User: Which surface of the flagellar protein FliT from Salinisphaera does this nanobody cover?

Target: MGHDGDILDRYEMIRDYSRMMQHYARAGDWDRLLELQAAYVGAMEALADAEHKVTLSAGANDRKIDLIGEIRIAEAEVRECLDRRMSELSRDMADSRQRWNAARAYETQGRA

Starting binder: EVQLVESGGGLVQAGGSLRLSCVASGIFSSLKSMAWYRQPPGNERDWVATIAYNLILYADSVKGRFTVSRDNAKNTLYLQMNSLEPEDTATYYCWDMRRDIWGQGTLVTVSS

Predicted starting complex, target first:
């Protein structure tokens, strides 16, 4: 279980990071989400490197599959939150452009 | 079965210091992915700090003044709060992100 344990510990860490990302996404804390995403990507890269050298036992592989399932669920919710946020930003930018255009039109009409 | 109990809150003068503790009960509790939040009177709960594996993050409002740490032998998460200001007045909560479990909170009042 030594090499199995190391690989599974890395999956546990990635699962925990995905849960943290889910929390920040639900709360709309986009700055924390971005900071955590860098750590998340780094952990995934390190896992790929470490896993390349290891063949897991059948029992460890079953646990890995369970952890991947949890990670995918969390990632799906984060994506949903980001999609919603991007939609909100697109509307806000259109509104800001409209107000800016209206302000320019008002000023070019003169004193009104 | 796992419970979190915060302590160390109280009344302190501006400029003072407090150390909050969060003790996790339960034989197999893990403090790998933990956070501190606070709820000022009449306001929503705000994120303060996160400690997860090698990742430590702080809210901008507390950077340089607050330090989060943990002692795994004692199953205890700490929040050292220095240079306290009246705006730090809140009920402080610890959160186990992995299990989605909150403590009951400890009140910190900072007088001017």
């Amino acid at each position: 279980m030594g090499h199995d344990g190391d690989i599974l510990d890395r999956y546990e860490m990635i699962r925990d990071y995905s849960r943290m990302m889910q929390h920040y996404a639900r709360a709309g804390d986009w700055d924390r989400l971005l900071e955590l995403q860098a750590a998340y990507v780094g952990a995934m890269e390190a896992l790929a490197d470490a896993e390349h050298k290891v063949t897991l036992s059948a029992g460890a592989n079953d646990r890995k599959i369970d952890l991947i399932g949890e990670i995918r669920i969390a990632e799906a919710e984060v994506r949903e939150c980001l999609d919603r946020r991007m939609s909100e930003l697109s509307r806000d930018m259109a509104d800001s452009r409209q107000r800016w255009n209206a302000a320019r039109a008002y000023e070019t009409q003169g004193r009104a | 079965e796992v419970q979190l109990v915060e302590s160390g809150g109280g009344l302190v003068q501006a400029g003072g210091s407090l150390r909050l503790s969060c003790v996790a009960s339960g034989i197999f509790s893990s403090l790998k992915s933990m956070a501190w939040y606070r709820q000022p009177p009449g306001n929503e709960r705000d994120w303060v700090a996160t400690i997860a594996y090698n990742l430590i993050l702080y809210a901008d409002s507390v950077k340089g003044r607050f330090t989060v740490s943990r002692d795994n032998a004692k199953n205890t998460l700490y929040l050292q709060m220095n240079s306290l200001e009246p705006e730090d007045t809140a009920t402080y909560y610890c959160w186990d992100m992995r299990r989605d479990i909150w403590g009951q909170g400890t009140l910190v009042t900072v007088s001017s």

Advisor: It covers a mostly helical patch running from the target's Glu12 to Ala39, where methionines and tyrosines lie among charged side chains. Numbering is sequential along each chain, without an antibody scheme. Every complex here is modelled, and every binding outcome is a prediction rather than a measurement. Each design is built on and compared with the best so far, called the reference.

User: How does S33V in CDR1 alter the way the binder recognises the target?

Advisor: Predicted recognition improves greatly. The binder's Ser33 hydrogen bonds to target Asp16. Valine gives up that bond but rests against both Asp16 and Met20, while binder Tyr53 gains contact with target Tyr17. A small nonpolar group probably suits the neighbouring methionine better than a hydroxyl does. This design becomes the reference.

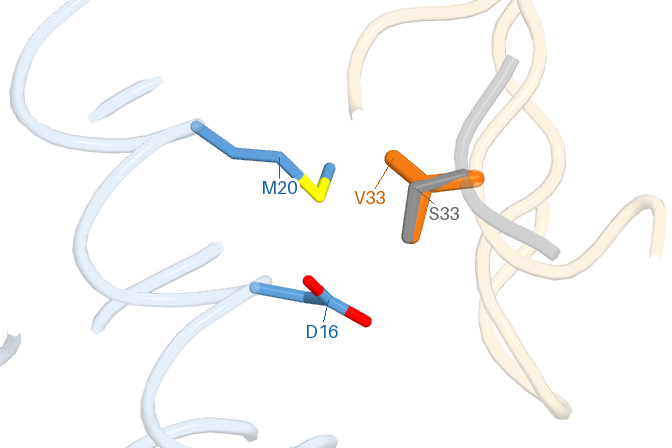
S33V is shown with target Asp16 and Met20, the old side chain in gray, the new in orange and target residues in blue. In every panel, a dashed line is a polar contact in that particular model; only those that persist from model to model count as bonds in the text.

User: Suppose F28G and N54E were present. Would this become a poorer binder?

Advisor: No, it is predicted to be about as good as before. Neither position, in CDR1 and CDR2 respectively, holds a steady contact before or after. Binder Arg98 loses its salt bridge to target Glu12 and its packing against Asp16, at no evident net cost. Neither substitution is kept.

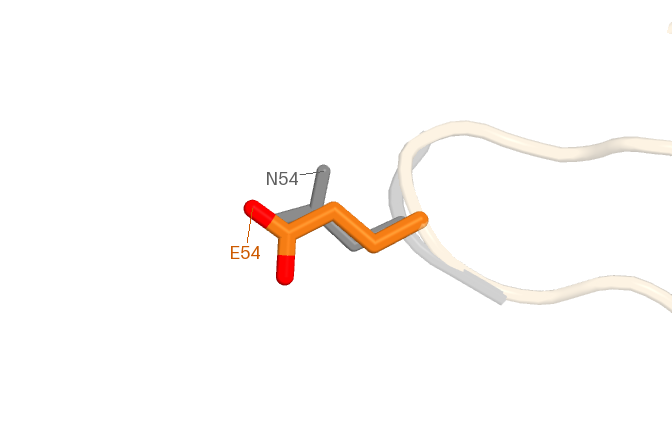
N54E is shown, with no target residue near enough to draw.

User: Are M97D and R98N in CDR3 tolerated without loss of affinity?

Advisor: Yes, predicted affinity is about unchanged. Binder Met97 lies against target Arg19 and Met20, whereas aspartate forms a salt bridge with Arg19. Binder Arg98 pairs with target Glu12 and Asp16, whereas asparagine only grazes Arg19. Among other shifts, binder Lys32 pairs with Glu12, and contacts with target His23 disappear. Gains and losses may cancel, and the reference stays.

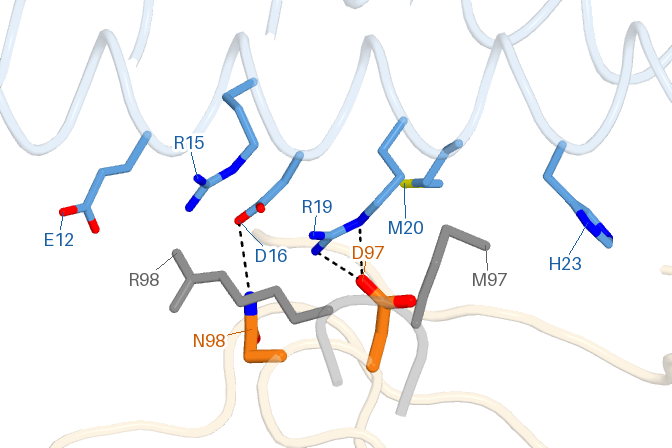
M97D and R98N are shown with target Glu12, Arg15, Asp16, Arg19, Met20 and His23.

User: Would S29A hurt how this binder sticks to the target?

Advisor: No, no real effect is expected. Neither serine nor alanine at this CDR1 position engages the target consistently, so the hydroxyl seems dispensable. The reference keeps serine.

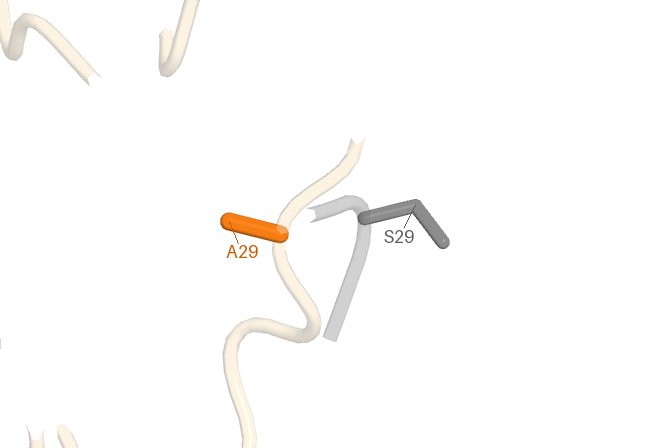
S29A is shown, with no target residue within drawing range.

User: Do V33I and Y53N render the binder less effective?

Advisor: Yes, far less effective in the prediction. Binder Val33 touches target Asp16 and Met20, while Tyr53 in CDR2 lies across target Met13, Asp16 and Tyr17 and hydrogen bonds to Asp16. The new design cannot be placed reliably, so its contacts are unknown, and this pair alone cannot apportion the blame. Both are dropped.

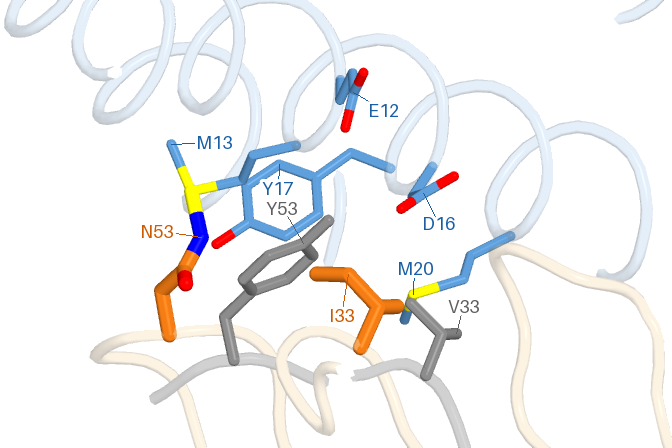
V33I and Y53N are shown with target Glu12, Met13, Asp16, Tyr17 and Met20.

User: How do I56K and Y58F in CDR2 alter recognition?

Advisor: Modelled recognition improves. Binder position 56 has no lasting contact either way, and either ring at 58 only brushes target Arg32, so direct contacts do not explain the gain. In the binder's framework, Lys63 gains a salt bridge to target Glu35, which may help, although Asp60 approaches the like-charged target Asp31. Neither substitution can be credited alone, and both enter the reference.

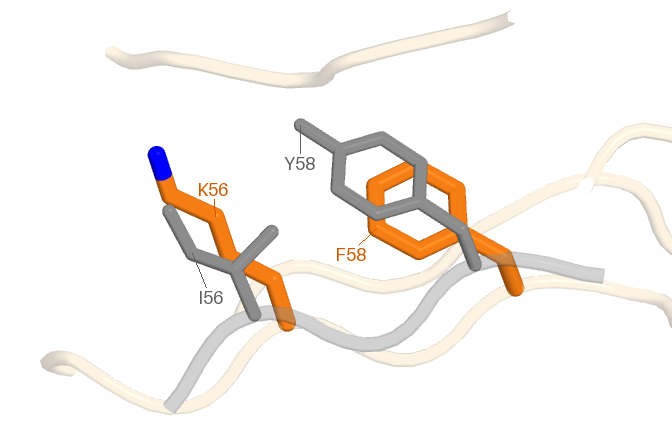
I56K and Y58F are shown, with no target residue close enough to draw.

User: Suppose Y53A were present. Would binding be poorer?

Advisor: Yes, it is predicted to be much poorer. Alanine lacks both the ring that covers target Met13, Asp16 and Tyr17 and the hydroxyl, and no dependable bound arrangement emerges. This suggests that the binder's Tyr53 is an anchor, and it stays.

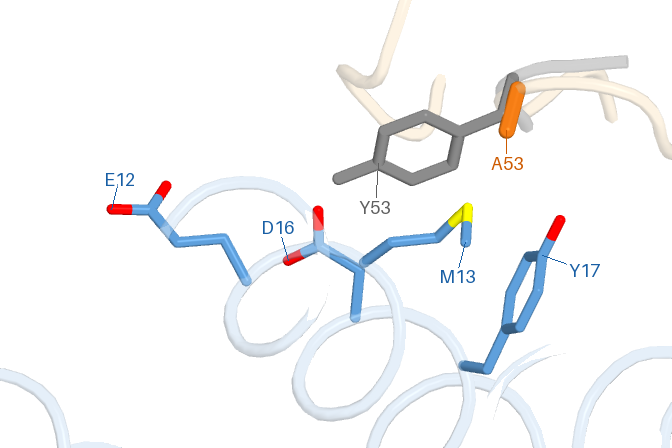
Y53A is overlaid on the reference pose with target Glu12, Met13, Asp16 and Tyr17.

User: Is Y53L tolerated without loss of affinity?

Advisor: No, computed affinity falls sharply. Leucine offers more nonpolar bulk than alanine for the patch around target Met13 and Tyr17, yet the binder's placement is again uncertain. Greasiness alone apparently cannot replace a flat ring that also hydrogen bonds. The reference is unchanged.

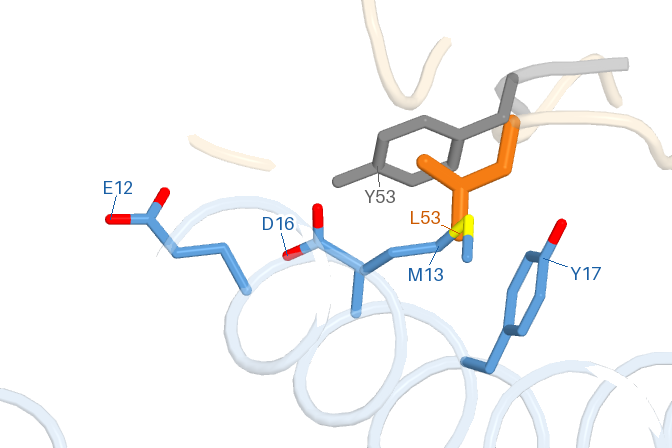
Y53L is laid onto the reference pose beside target Glu12, Met13, Asp16 and Tyr17.

User: Would L55I hurt how the binder sticks?

Advisor: No, the prediction shows little difference. Leu55 in the binder's CDR2 touches target Leu36 and Ala39. Isoleucine keeps Ala39 and trades Leu36 for target Tyr17, plausibly an even exchange between nonpolar side chains of equal size. Leucine stays.

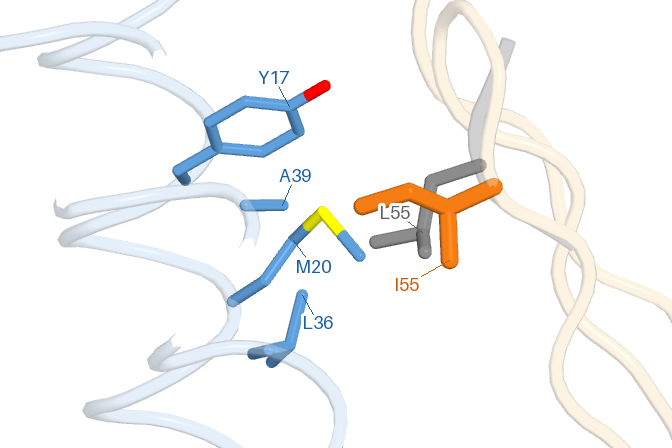
L55I is shown with target Tyr17, Met20, Leu36 and Ala39.

User: Does R98N alone render the binder less effective?

Advisor: No, it is predicted to be more effective. Binder Arg98 forms salt bridges with target Glu12 and Asp16 but also sits near the positive target Arg15. Asparagine hydrogen bonds to target Asp16 and Arg19, and its neutrality probably suits this mixture of charges. M97D may have masked the benefit earlier, though that reference was different. R98N is carried forward.

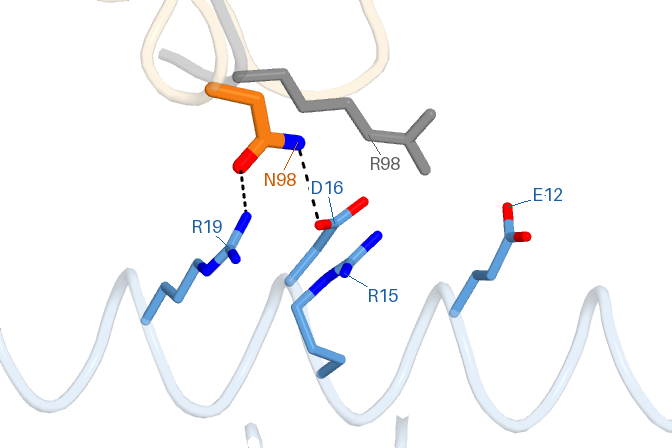
R98N is shown with target Glu12, Arg15, Asp16 and Arg19.

User: How does L57D alter recognition?

Advisor: Predicted recognition worsens. Leu57 in the binder's CDR2 nestles against target Tyr24, Arg32 and Glu35. Aspartate loses that packing and puts a negative charge near Glu35, probably causing repulsion. Binder Trp47 and Thr50 also lose their hold on Tyr24. The substitution is dropped.

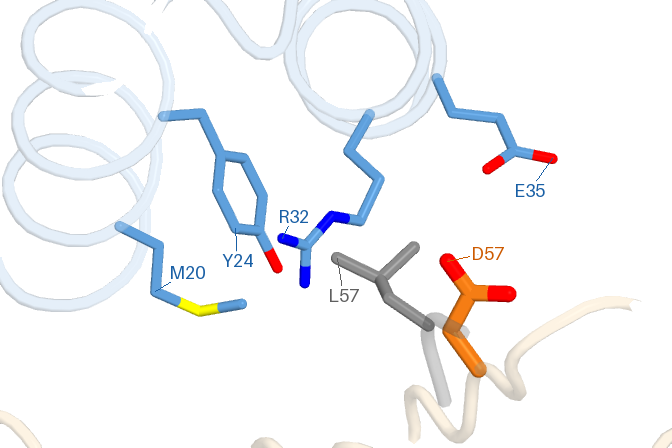
L57D is shown with target Met20, Tyr24, Arg32 and Glu35.

User: Suppose K32E were present. Would this be a poorer binder?

Advisor: Yes, a far poorer one is predicted. Lys32 in the binder's CDR1 only skims target Asp16, and glutamate makes no steady contact, so contacts hardly explain the size of the loss. Reversing the charge near acidic target Glu12 and Asp16 may be unfavourable even at a distance. Lysine stays.

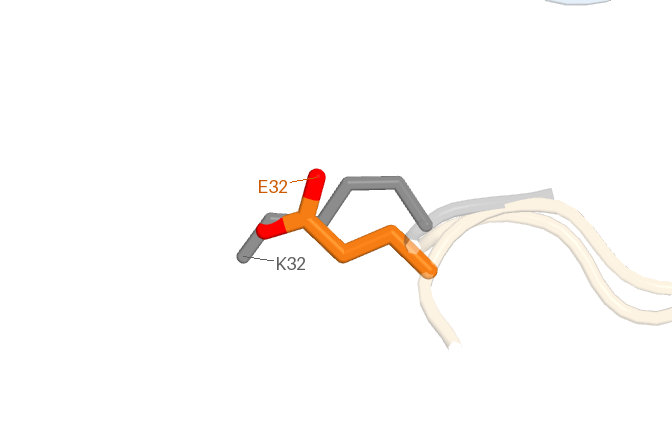
K32E is shown with the old binder laid onto the new pose and no target residue near enough to draw.

User: Is L55Y tolerated without loss of affinity?

Advisor: No, much of the predicted affinity is lost. In the current reference, binder Leu55 touches target Ala39. Tyrosine keeps that contact, reaches target Leu36 and hydrogen bonds to the backbone of Glu35. Those added contacts do not explain the decline, though the larger ring may be awkward to accommodate. It is not kept.

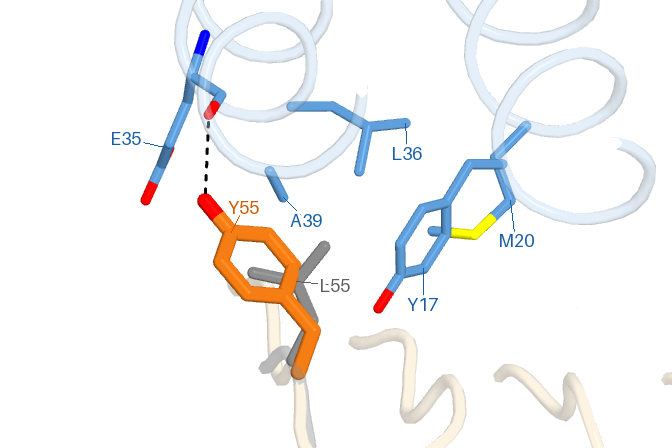
L55Y is shown with target Tyr17, Met20, Glu35, Leu36 and Ala39.

User: Would L55N hurt how the binder sticks?

Advisor: Yes, it is predicted to hurt badly. Asparagine leaves target Ala39 to touch and hydrogen bond with target Tyr17. That bond may not repay the cost of taking an amide out of water. Together with isoleucine and tyrosine, this points to a medium-sized aliphatic side chain here, and leucine remains.

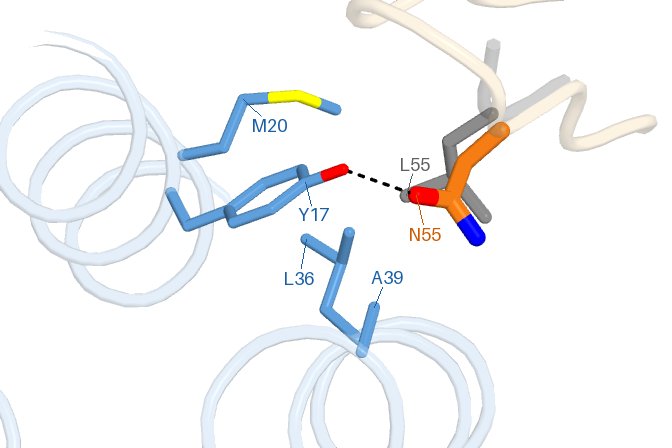
L55N is shown with target Tyr17, Met20, Leu36 and Ala39.

User: Does Y53F render the binder less effective?

Advisor: Yes, it is computed to be far less effective. Phenylalanine removes only the hydroxyl, yet no trustworthy placement results. The hydrogen bond to target Asp16 therefore seems important, which also fits the alanine, leucine and asparagine designs: none can put a donor at tyrosine's reach. Tyrosine is retained.

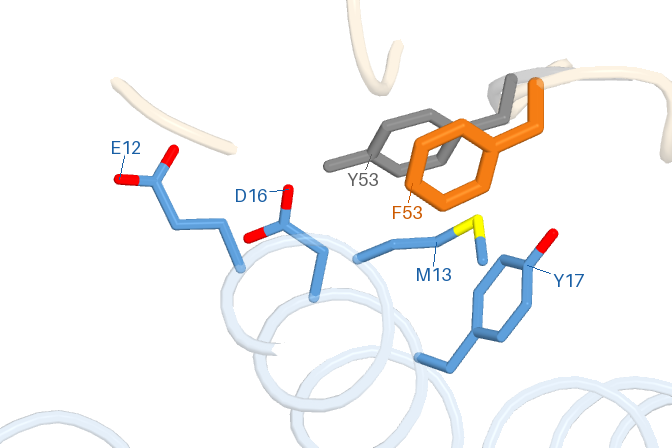
Y53F is overlaid on the reference pose with target Glu12, Met13, Asp16 and Tyr17.

User: How does T50V alter recognition?

Advisor: Modelled recognition worsens greatly. Thr50 in the binder's CDR2 hydrogen bonds to target Tyr24, while valine instead leans on target Met20. Because the two side chains are so similar in shape, the missing hydroxyl is the likely cause. A new salt bridge from binder Lys32 to target Glu12 does not compensate, and threonine stays.

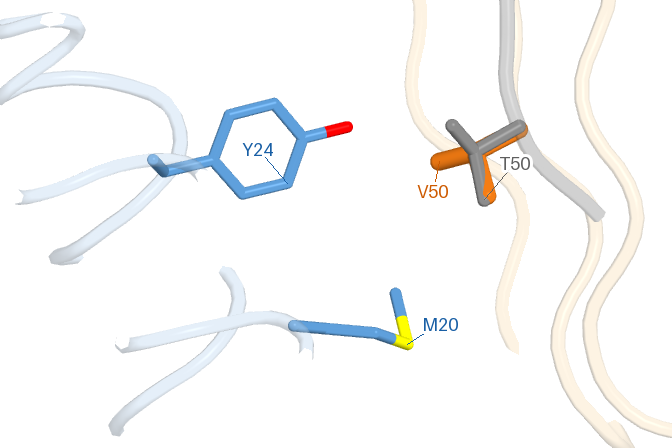
T50V is shown with target Met20 and Tyr24.

User: Suppose V33I were present alone. Would binding be poorer?

Advisor: Yes, it is expected to be much poorer. Isoleucine touches target Asp16 and Met20 just as valine does, but binder Met97 loses contact with Asp16. The extra carbon may crowd a site that valine fills better than the smaller, polar serine. Valine remains.

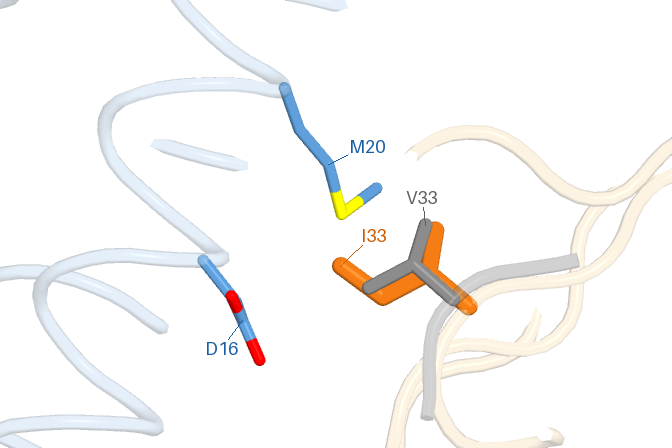
V33I is shown with target Asp16 and Met20.

User: Is M97Y tolerated without loss of affinity?

Advisor: No, predicted affinity drops. Binder Met97 spans target Asp16, Arg19 and Met20. Tyrosine keeps Arg19 and Met20 and hydrogen bonds to the Arg19 backbone, but it loses Asp16, and binder Asn98 loses its own bond to Arg19. The rigid ring may disturb its CDR3 neighbour, and it is not adopted.

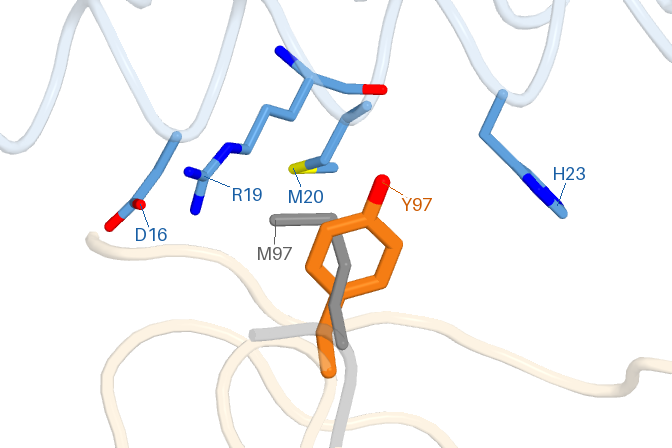
M97Y is shown with target Asp16, Arg19, Met20 and His23.

User: Would K32Y hurt how the binder sticks?

Advisor: Yes, it is predicted to hurt a great deal. Tyrosine, like lysine, only grazes target Asp16, while binder Leu57 loses contact with target Arg32. These changes explain little, but both glutamate and tyrosine remove a positive charge near an acidic patch, which may be their shared cost. The reference stands.

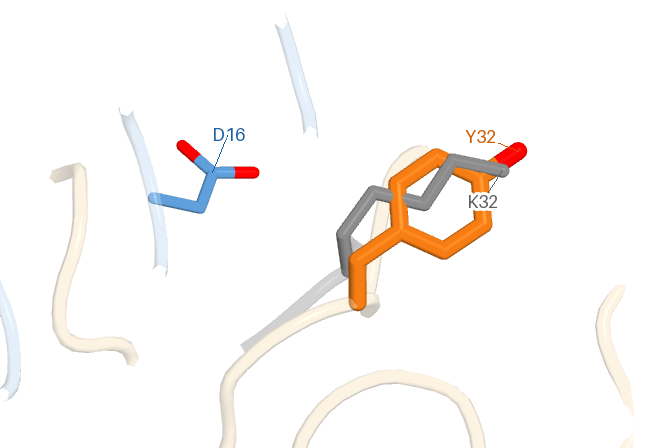
K32Y is shown with target Asp16.

User: Which design is best overall?

Advisor: The one carrying S33V, I56K, Y58F and R98N. It is predicted to bind far better than the starting nanobody, and its interface is modelled with confidence.

Its sequence is: EVQLVESGGGLVQAGGSLRLSCVASGIFSSLKVMAWYRQPPGNERDWVATIAYNLKLFADSVKGRFTVSRDNAKNTLYLQMNSLEPEDTATYYCWDMNRDIWGQGTLVTVSS

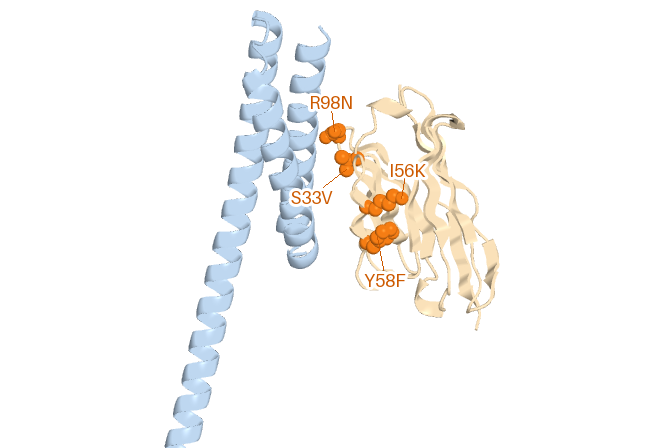
The whole final complex is shown with the target in pale blue, the binder in pale orange and side chains that differ from the start as orange spheres.

User: What does this target want from a binder?

Advisor: The predictions favor a close fit around target Asp16 and Met20. On the binder, that means valine at 33, tyrosine with its hydroxyl at 53, flexible methionine at 97 and neutral, hydrogen-bonding asparagine at 98.

Around target Tyr24, they favor the hydroxyl of binder Thr50, with Trp47 and Leu57 supplying nonpolar packing. Binder position 55 suits leucine or isoleucine against target Ala39, and position 32 does best with lysine. The binder's Tyr37, Asp60 and Lys63 make polar contacts with target His23, Arg32 and Glu35 respectively, though their importance is untested. Binder Lys56 and Phe58 are supported only as a pair.

On the binder, the predictions argue against extra bulk at 33, tyrosine at 55 or 97, asparagine at 55, an acid at 57, replacing Lys32, and removing the hydroxyl at 50 or 53.